Student: The target ends in a glycine, and that very last residue forms part of the site facing our nanobody. The protein is a putative pterin-4-alpha-carbinolamine dehydratase from Gordonia.

Target sequence: MTDYRPEPLTDSDADAQTSGAWTVDGGMLVATYKPGNMVRGLEMVTAVAAAAEEANHHPDVDLRYPTVTYRLMTHSEGQLTSYDVALAQRIDAIAAEMEIPAG

Starting nanobody: QVQLVESGGGLVQAGGSLRLSCAASRSIAGIFLLGWYRQAPGKQRELVADINKKGNTFYADSVKGRFTIARDNAKNTAYLQMNSLKPEDTAVYYCNAIEVSRGAKDLWGQGTQVTVSS

Predicted complex (target, then binder):
């Protein structure tokens, strides 16, 4: 049996499999959420970090009042994969639970 | 480097309307997020509205239902339609753009004054 590898995705596939919050830019999935203040932003980042550790797949995070931006790519593959889409969808779920809108 | 130039500000009576424009010096097709912030004297700059490349929009609670943001990639322009204006909307309005593909660069216009008289 070959070792498992995540499914590679084209930009079009990744775009189609993610919500309206996520767009593909520069070969990465990118979304900006509006927690509204730094404390709520940090709470969201904390929840996202926990999900990332559980998945062993990690976003770049840019927390700047009043927004937080997440960027996803599978660096070991040099491209977008199913791992990126899965984490993007998990971040959407975290945002929904916390009532944090996206742009 | 992209330059952003706002226009459409001015003096208007309460209940009136204004349409702000933000013209970019280069194509905005690669700009991930276009938005409008405002700053009143002595106050912190606040996010008013933004729009991503898919057309997904965000509005601050204070402007929901009154303001509409749009982007026209063919004209390299973002618009903010401001209806039912109130004196508390008085501020300098700034266009903002984020171009993630070339690093997380925040680009800002010079601002346009909006003054709403009672």
């Amino acid at each position: 049996m070959t070792d498992y590898r995540p499914e590679p995705l084209t930009d079009s596939d990744a775009d189609a499999q993610t919500s309206g919050a996520w767009t593909v830019d520069g070969g990465m999935l990118v979304a900006t959420y509006k927690p509204g203040n730094m404390v709520r932003g940090l709470e969201m980042v904390t929840a996202v970090a926990a999900a990332a550790e559980e998945a062993n797949h990690h976003p770049d995070v840019d927390l700047r009042y009043p927004t937080v931006t997440y960027r996803l790519m599978t660096h070991s593959e040099g491209q977008l994969t199913s791992y990126d889409v899965a984490l993007a969808q998990r971040i959407d779920a975290i945002a929904a639970e916390m009532e944090i809108p996206a742009g | 480097q992209v330059q952003l130039v706002e226009s459409g500000g001015g003096l208007v009576q309460a209940g009136g309307s204004l349409r702000l424009s933000c013209a970019a010096s280069r194509s905005i097709a690669g700009i991930f997020l276009l938005g409008w912030y405002r700053q009143a004297p002595g106050k912190q700059r606040e996010l008013v509205a933004d729009i991503n490349k898919k057309g997904n929009t965000f509005y601050a609670d204070s402007v929901k239902g009154r303001f509409t943001i749009a982007r026209d990639n063919a004209k390299n322009t973002a618009y903010l339609q401001m209806n039912s204006l109130k004196p508390e909307d008085t501020a300098v309005y700034y266009c903002n753009a984020i171009e993630v593909s070339r690093g997380a660069k925040d680009l800002w216009g010079q601002g346009t004054q909006v003054t709403v008289s009672s």

Tutor: Every structure and outcome here comes from computation, with no affinity measured. Numbering is sequential along each chain, and all substitutions are in the binder.

Student: What does G30R do in CDR1?

Tutor: Predicted affinity is much lower. Glycine only grazes target D25, and the arginine design has no reliable pose. Perhaps the loop needs glycine's small size or flexibility.

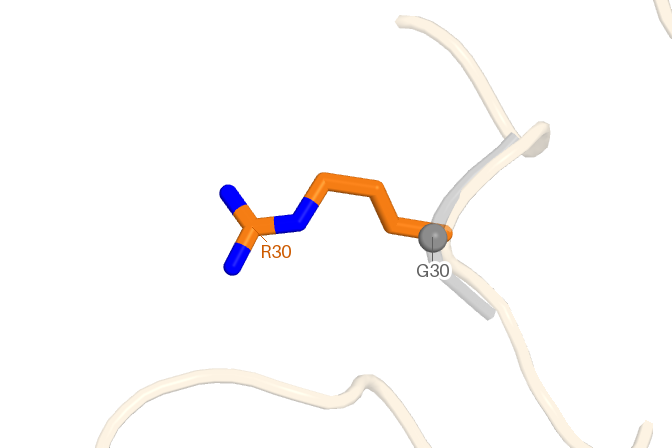
G30R is overlaid on the earlier pose, old residue gray and new orange, with no target residue (blue in close-ups) near enough to draw. Throughout, dashed lines are the polar contacts of just the one model drawn; the text counts only contacts that most of the models share.

Student: And N52F in CDR2?

Tutor: It is expected to reduce affinity. Asparagine hydrogen-bonds to the backbone of target G20 and G103. A phenyl ring cannot, which may explain why this design's placement is uncertain.

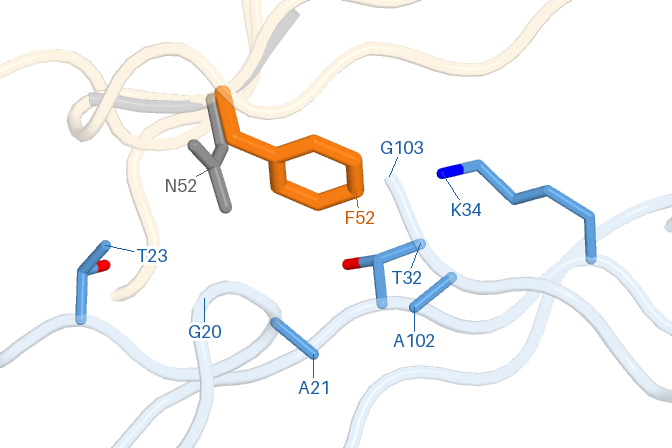
N52F is overlaid on the earlier pose near target G20, T23 and G103.

Student: What about F58Y, also in CDR2?

Tutor: It is predicted to be tolerated, without gain. Phenylalanine rests against target K34 and P101, while tyrosine keeps only the P101 contact.

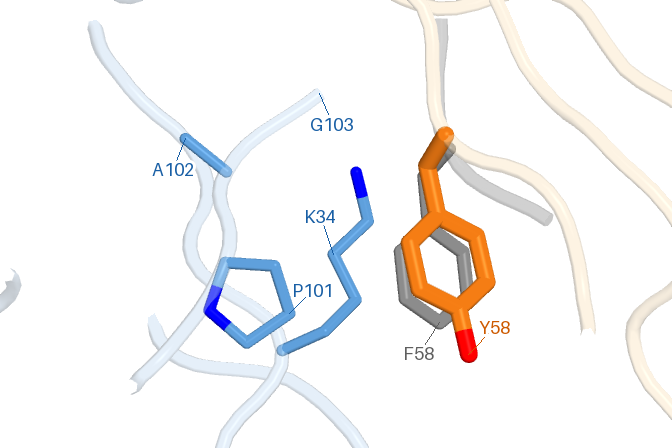
F58Y is shown with target K34 and P101.

Student: How does nearby N56D fare?

Tutor: Predicted affinity decreases sharply, and no dependable pose emerges. Asparagine touches target G20 and hydrogen-bonds to the G103 backbone. Aspartate loses the side-chain donor and may be repelled by the target's terminal carboxylate.

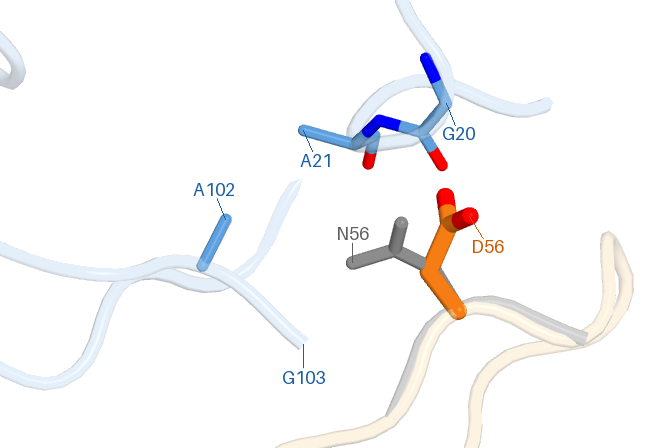
N56D is overlaid on the earlier pose beside target G20, A102 and G103.

Student: What happens with L33Y in CDR1?

Tutor: The predicted effect is negative. Leucine lies against target T32, whereas the tyrosine design cannot be placed reliably, possibly because the ring is too bulky.

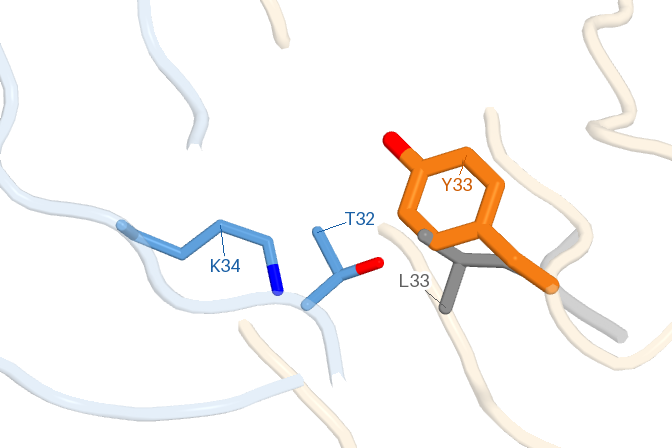
L33Y appears with target T32 and K34.

Student: And next door, F32H?

Tutor: Predicted affinity is much higher, making this the current lead. Phenylalanine packs against target V30, A31 and T32. Histidine still touches V30 and A31 but adds hydrogen bonds to target T23, D25 and T32, suggesting that a polar ring better suits these partly polar strands.

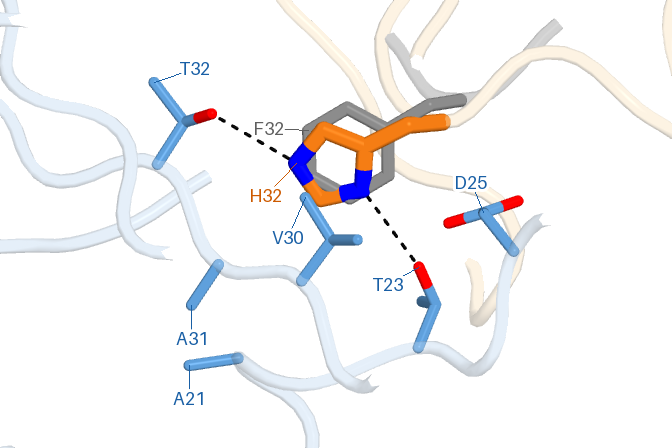
F32H is shown among target T23, D25, V30, A31 and T32.

Student: Suppose we add T57I in CDR2 and V100I in CDR3?

Tutor: Predicted affinity increases, and both join the current lead. Position 57 still just brushes target A102 and G103, and position 100 still meets target D25, V30 and R71. Elsewhere, binder Q44 and N56 gain hydrogen bonds to target Y65 and A102, respectively. Neither substitution can take the credit alone.

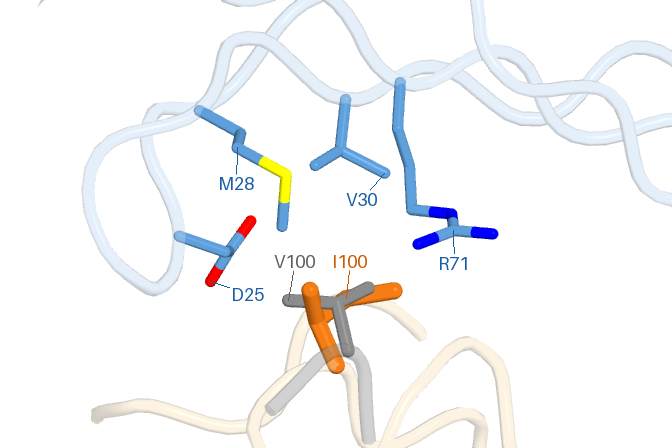
V100I appears with target D25, M28, V30 and R71.

Student: What about H32N with N52S?

Tutor: The pair is predicted to be highly damaging, with no trustworthy pose. In the current lead, histidine bonds to target T23 and T32, and asparagine to the target backbone. Smaller side chains may not reach, though their separate effects are unknown.

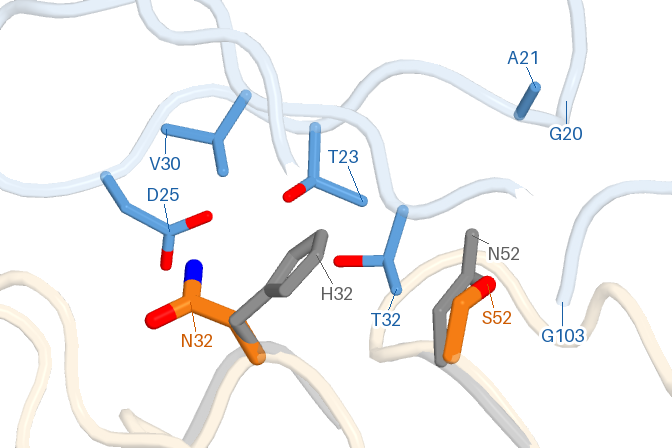
H32N and N52S are overlaid on the earlier pose near target G20, T23, T32 and G103.

Student: How does I100L compare with the current lead?

Tutor: Predicted affinity is far lower. Leucine touches target D25, V30 and R71 just as isoleucine does, so the local contacts don't explain it. Framework Y37 loses contact with target P66, hinting that different branching shifts the binder.

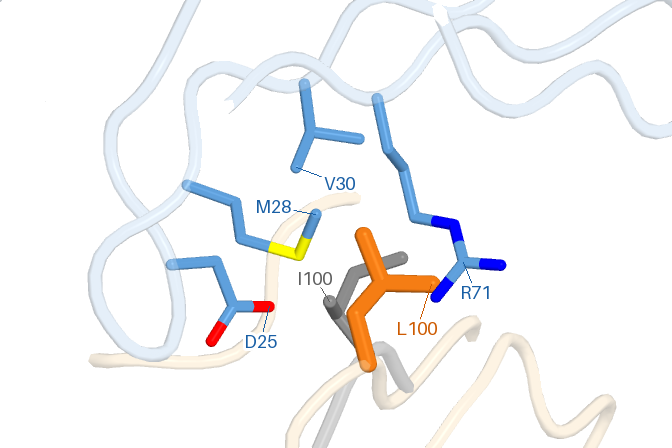
I100L is shown beside target D25, V30 and R71.

Student: And F58T together with I100N?

Tutor: They are expected to reduce affinity. Threonine trades packing against target K34 and P101 for hydrogen bonds to K34 and A102. Asparagine adds bonds to target T23 and R71, while binder A104 loses target D62 and R64. New hydrogen bonds apparently don't repay the losses, but neither substitution can be singled out.

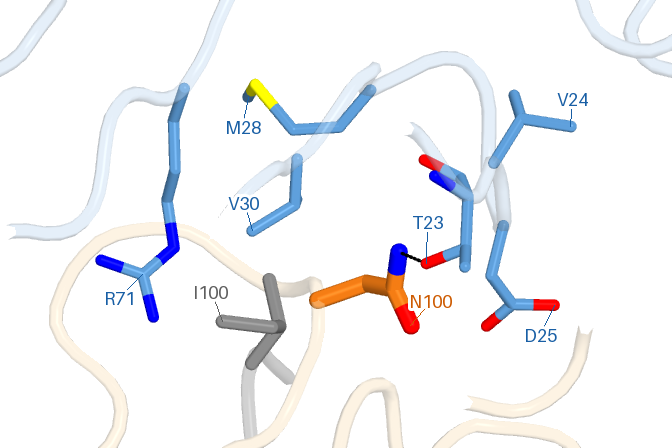
I100N appears with target T23, D25, V30 and R71.

Student: What does S101F do in CDR3?

Tutor: Predicted affinity is essentially unchanged. Neither residue makes lasting contact with the target, and serine stays.

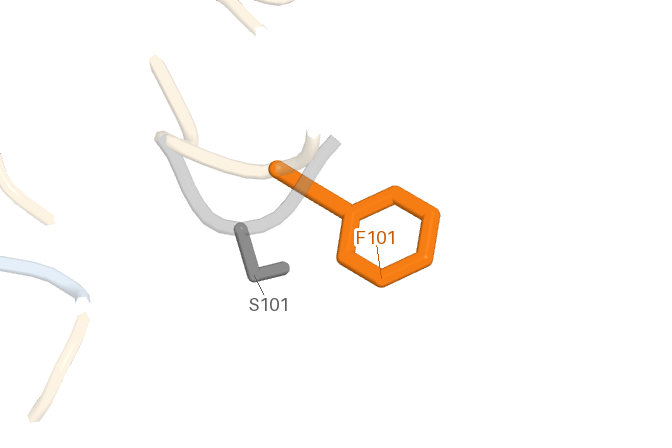
S101F is shown with no target residue close enough to draw.

Student: And F58M?

Tutor: Predicted affinity decreases. Methionine keeps target P101 and loses K34, but so does the tolerated tyrosine, so the missing aromatic ring is a likelier cause. Binder H32 also loses its hydrogen bond to target T23, and binder D106 its salt bridge with target R64.

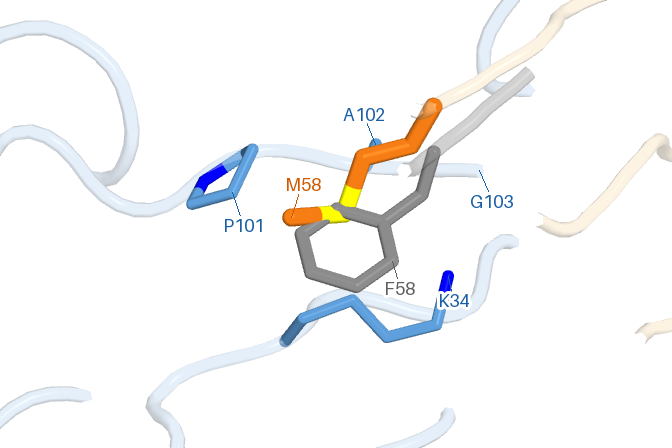
F58M appears beside target K34 and P101.

Student: What comes of I100T?

Tutor: It is predicted to be tolerated, about level with the current lead, which keeps isoleucine. Threonine gives up packing against target V30 but touches M28 and hydrogen-bonds with D25 and R71. Like valine and isoleucine, and unlike leucine, it branches at the beta carbon, which may be what matters here.

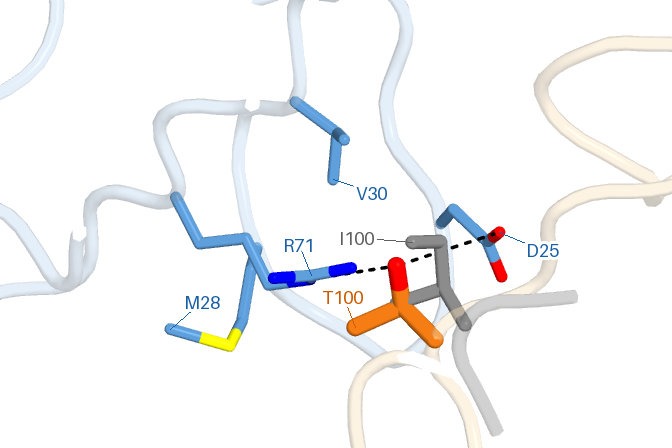
I100T is shown with target D25, M28, V30 and R71.

Student: How about D50T in CDR2?

Tutor: The predicted effect is strongly negative. Aspartate forms a salt bridge with target K34, and with neutral threonine no convincing pose is found. That charge pair probably helps anchor the binder.

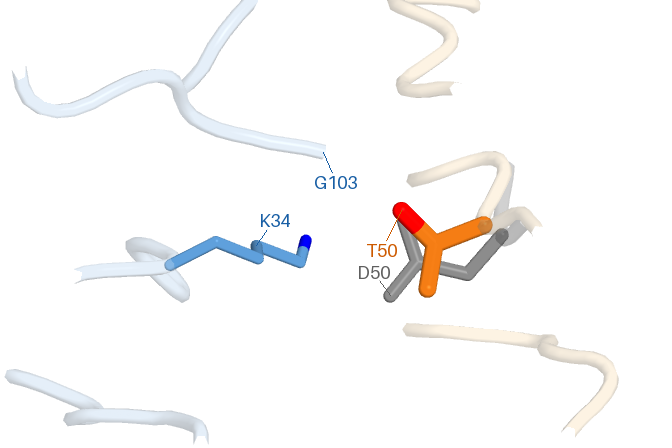
D50T is overlaid on the earlier pose near target K34 and G103.

Student: And E99K in CDR3?

Tutor: It is expected to enhance affinity and enters the current lead. Neither side chain steadily touches the target. Binder H32 gains packing against target T23, while binder I100 and A104 lose theirs against target R71 and D62, so the contacts offer no clear explanation.

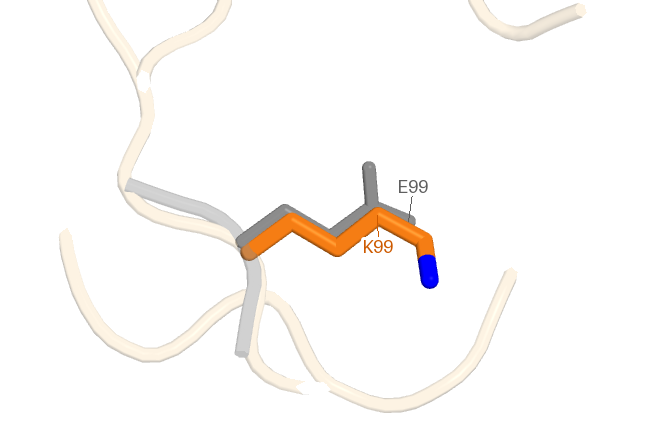
E99K is shown with no target residue near enough to draw.

Student: What does N56F do?

Tutor: Predicted affinity decreases greatly. Phenylalanine lies against target G20, A21, A102 and G103, but asparagine's hydrogen bonds to the A102 and G103 backbone disappear. Broader packing seems a poor replacement.

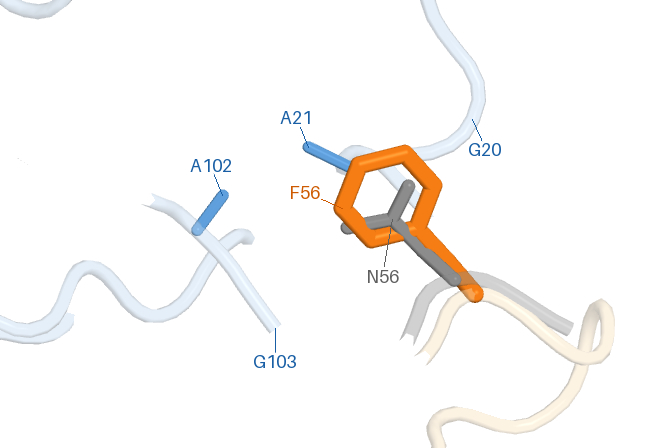
N56F appears among target G20, A21, A102 and G103.

Student: And I31H in CDR1 with N56L?

Tutor: Together they are predicted to be very damaging. Position 31 loses its faint contact with target D25. Leucine touches target A21, A102 and G103 without hydrogen-bonding. That fits the other substitutions at 56, although I31H may contribute.

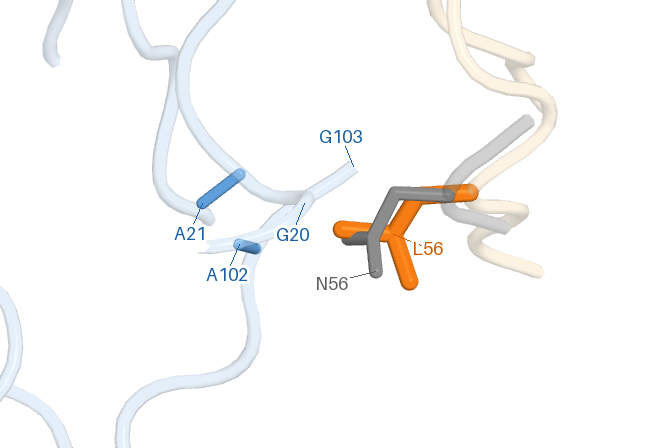
N56L is shown with target G20, A21, A102 and G103.

Student: Which design comes out best overall?

Tutor: The one carrying F32H, T57I, E99K and V100I. Its predicted affinity is much higher than the starting design's, and its interface is modelled with confidence.

Its sequence: QVQLVESGGGLVQAGGSLRLSCAASRSIAGIHLLGWYRQAPGKQRELVADINKKGNIFYADSVKGRFTIARDNAKNTAYLQMNSLKPEDTAVYYCNAIKISRGAKDLWGQGTQVTVSS

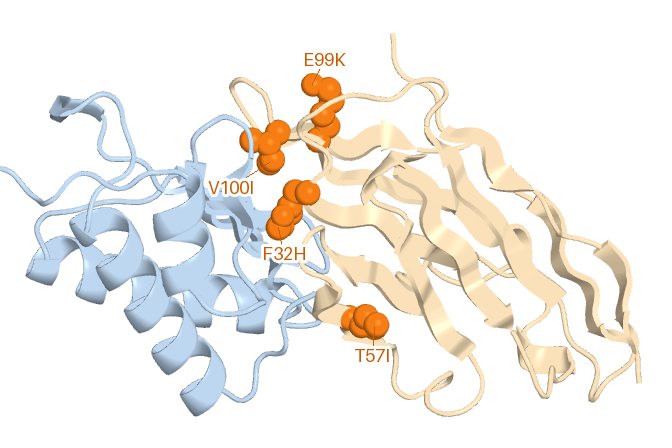
The whole complex shows the target in pale blue and the binder in pale orange, with side chains changed from the start as orange spheres.

Student: So what does this target want from a binder?

Tutor: The predictions favor well-placed polar side chains. Binder position 32 suits histidine, which both packs and hydrogen-bonds across the target's strands. Asparagines at 52 and 56 engage the target's backbone around G20 and its terminal G103, and aspartate at 50 pairs with target K34. Around these, an aromatic ring is favored at binder position 58 and, apparently, a beta-branched residue at 100. Lysine is preferred to glutamate at 99, for unclear reasons.

Binder K53, K54 and D106 form modelled salt bridges with target D25, D15 and R64, respectively, though no substitution tests them. In the binder, the predictions argue against arginine at 30, tyrosine at 33, leucine at 100, removing the charge at 50, placing an acid at 56, or exchanging either asparagine for a hydrophobic side chain.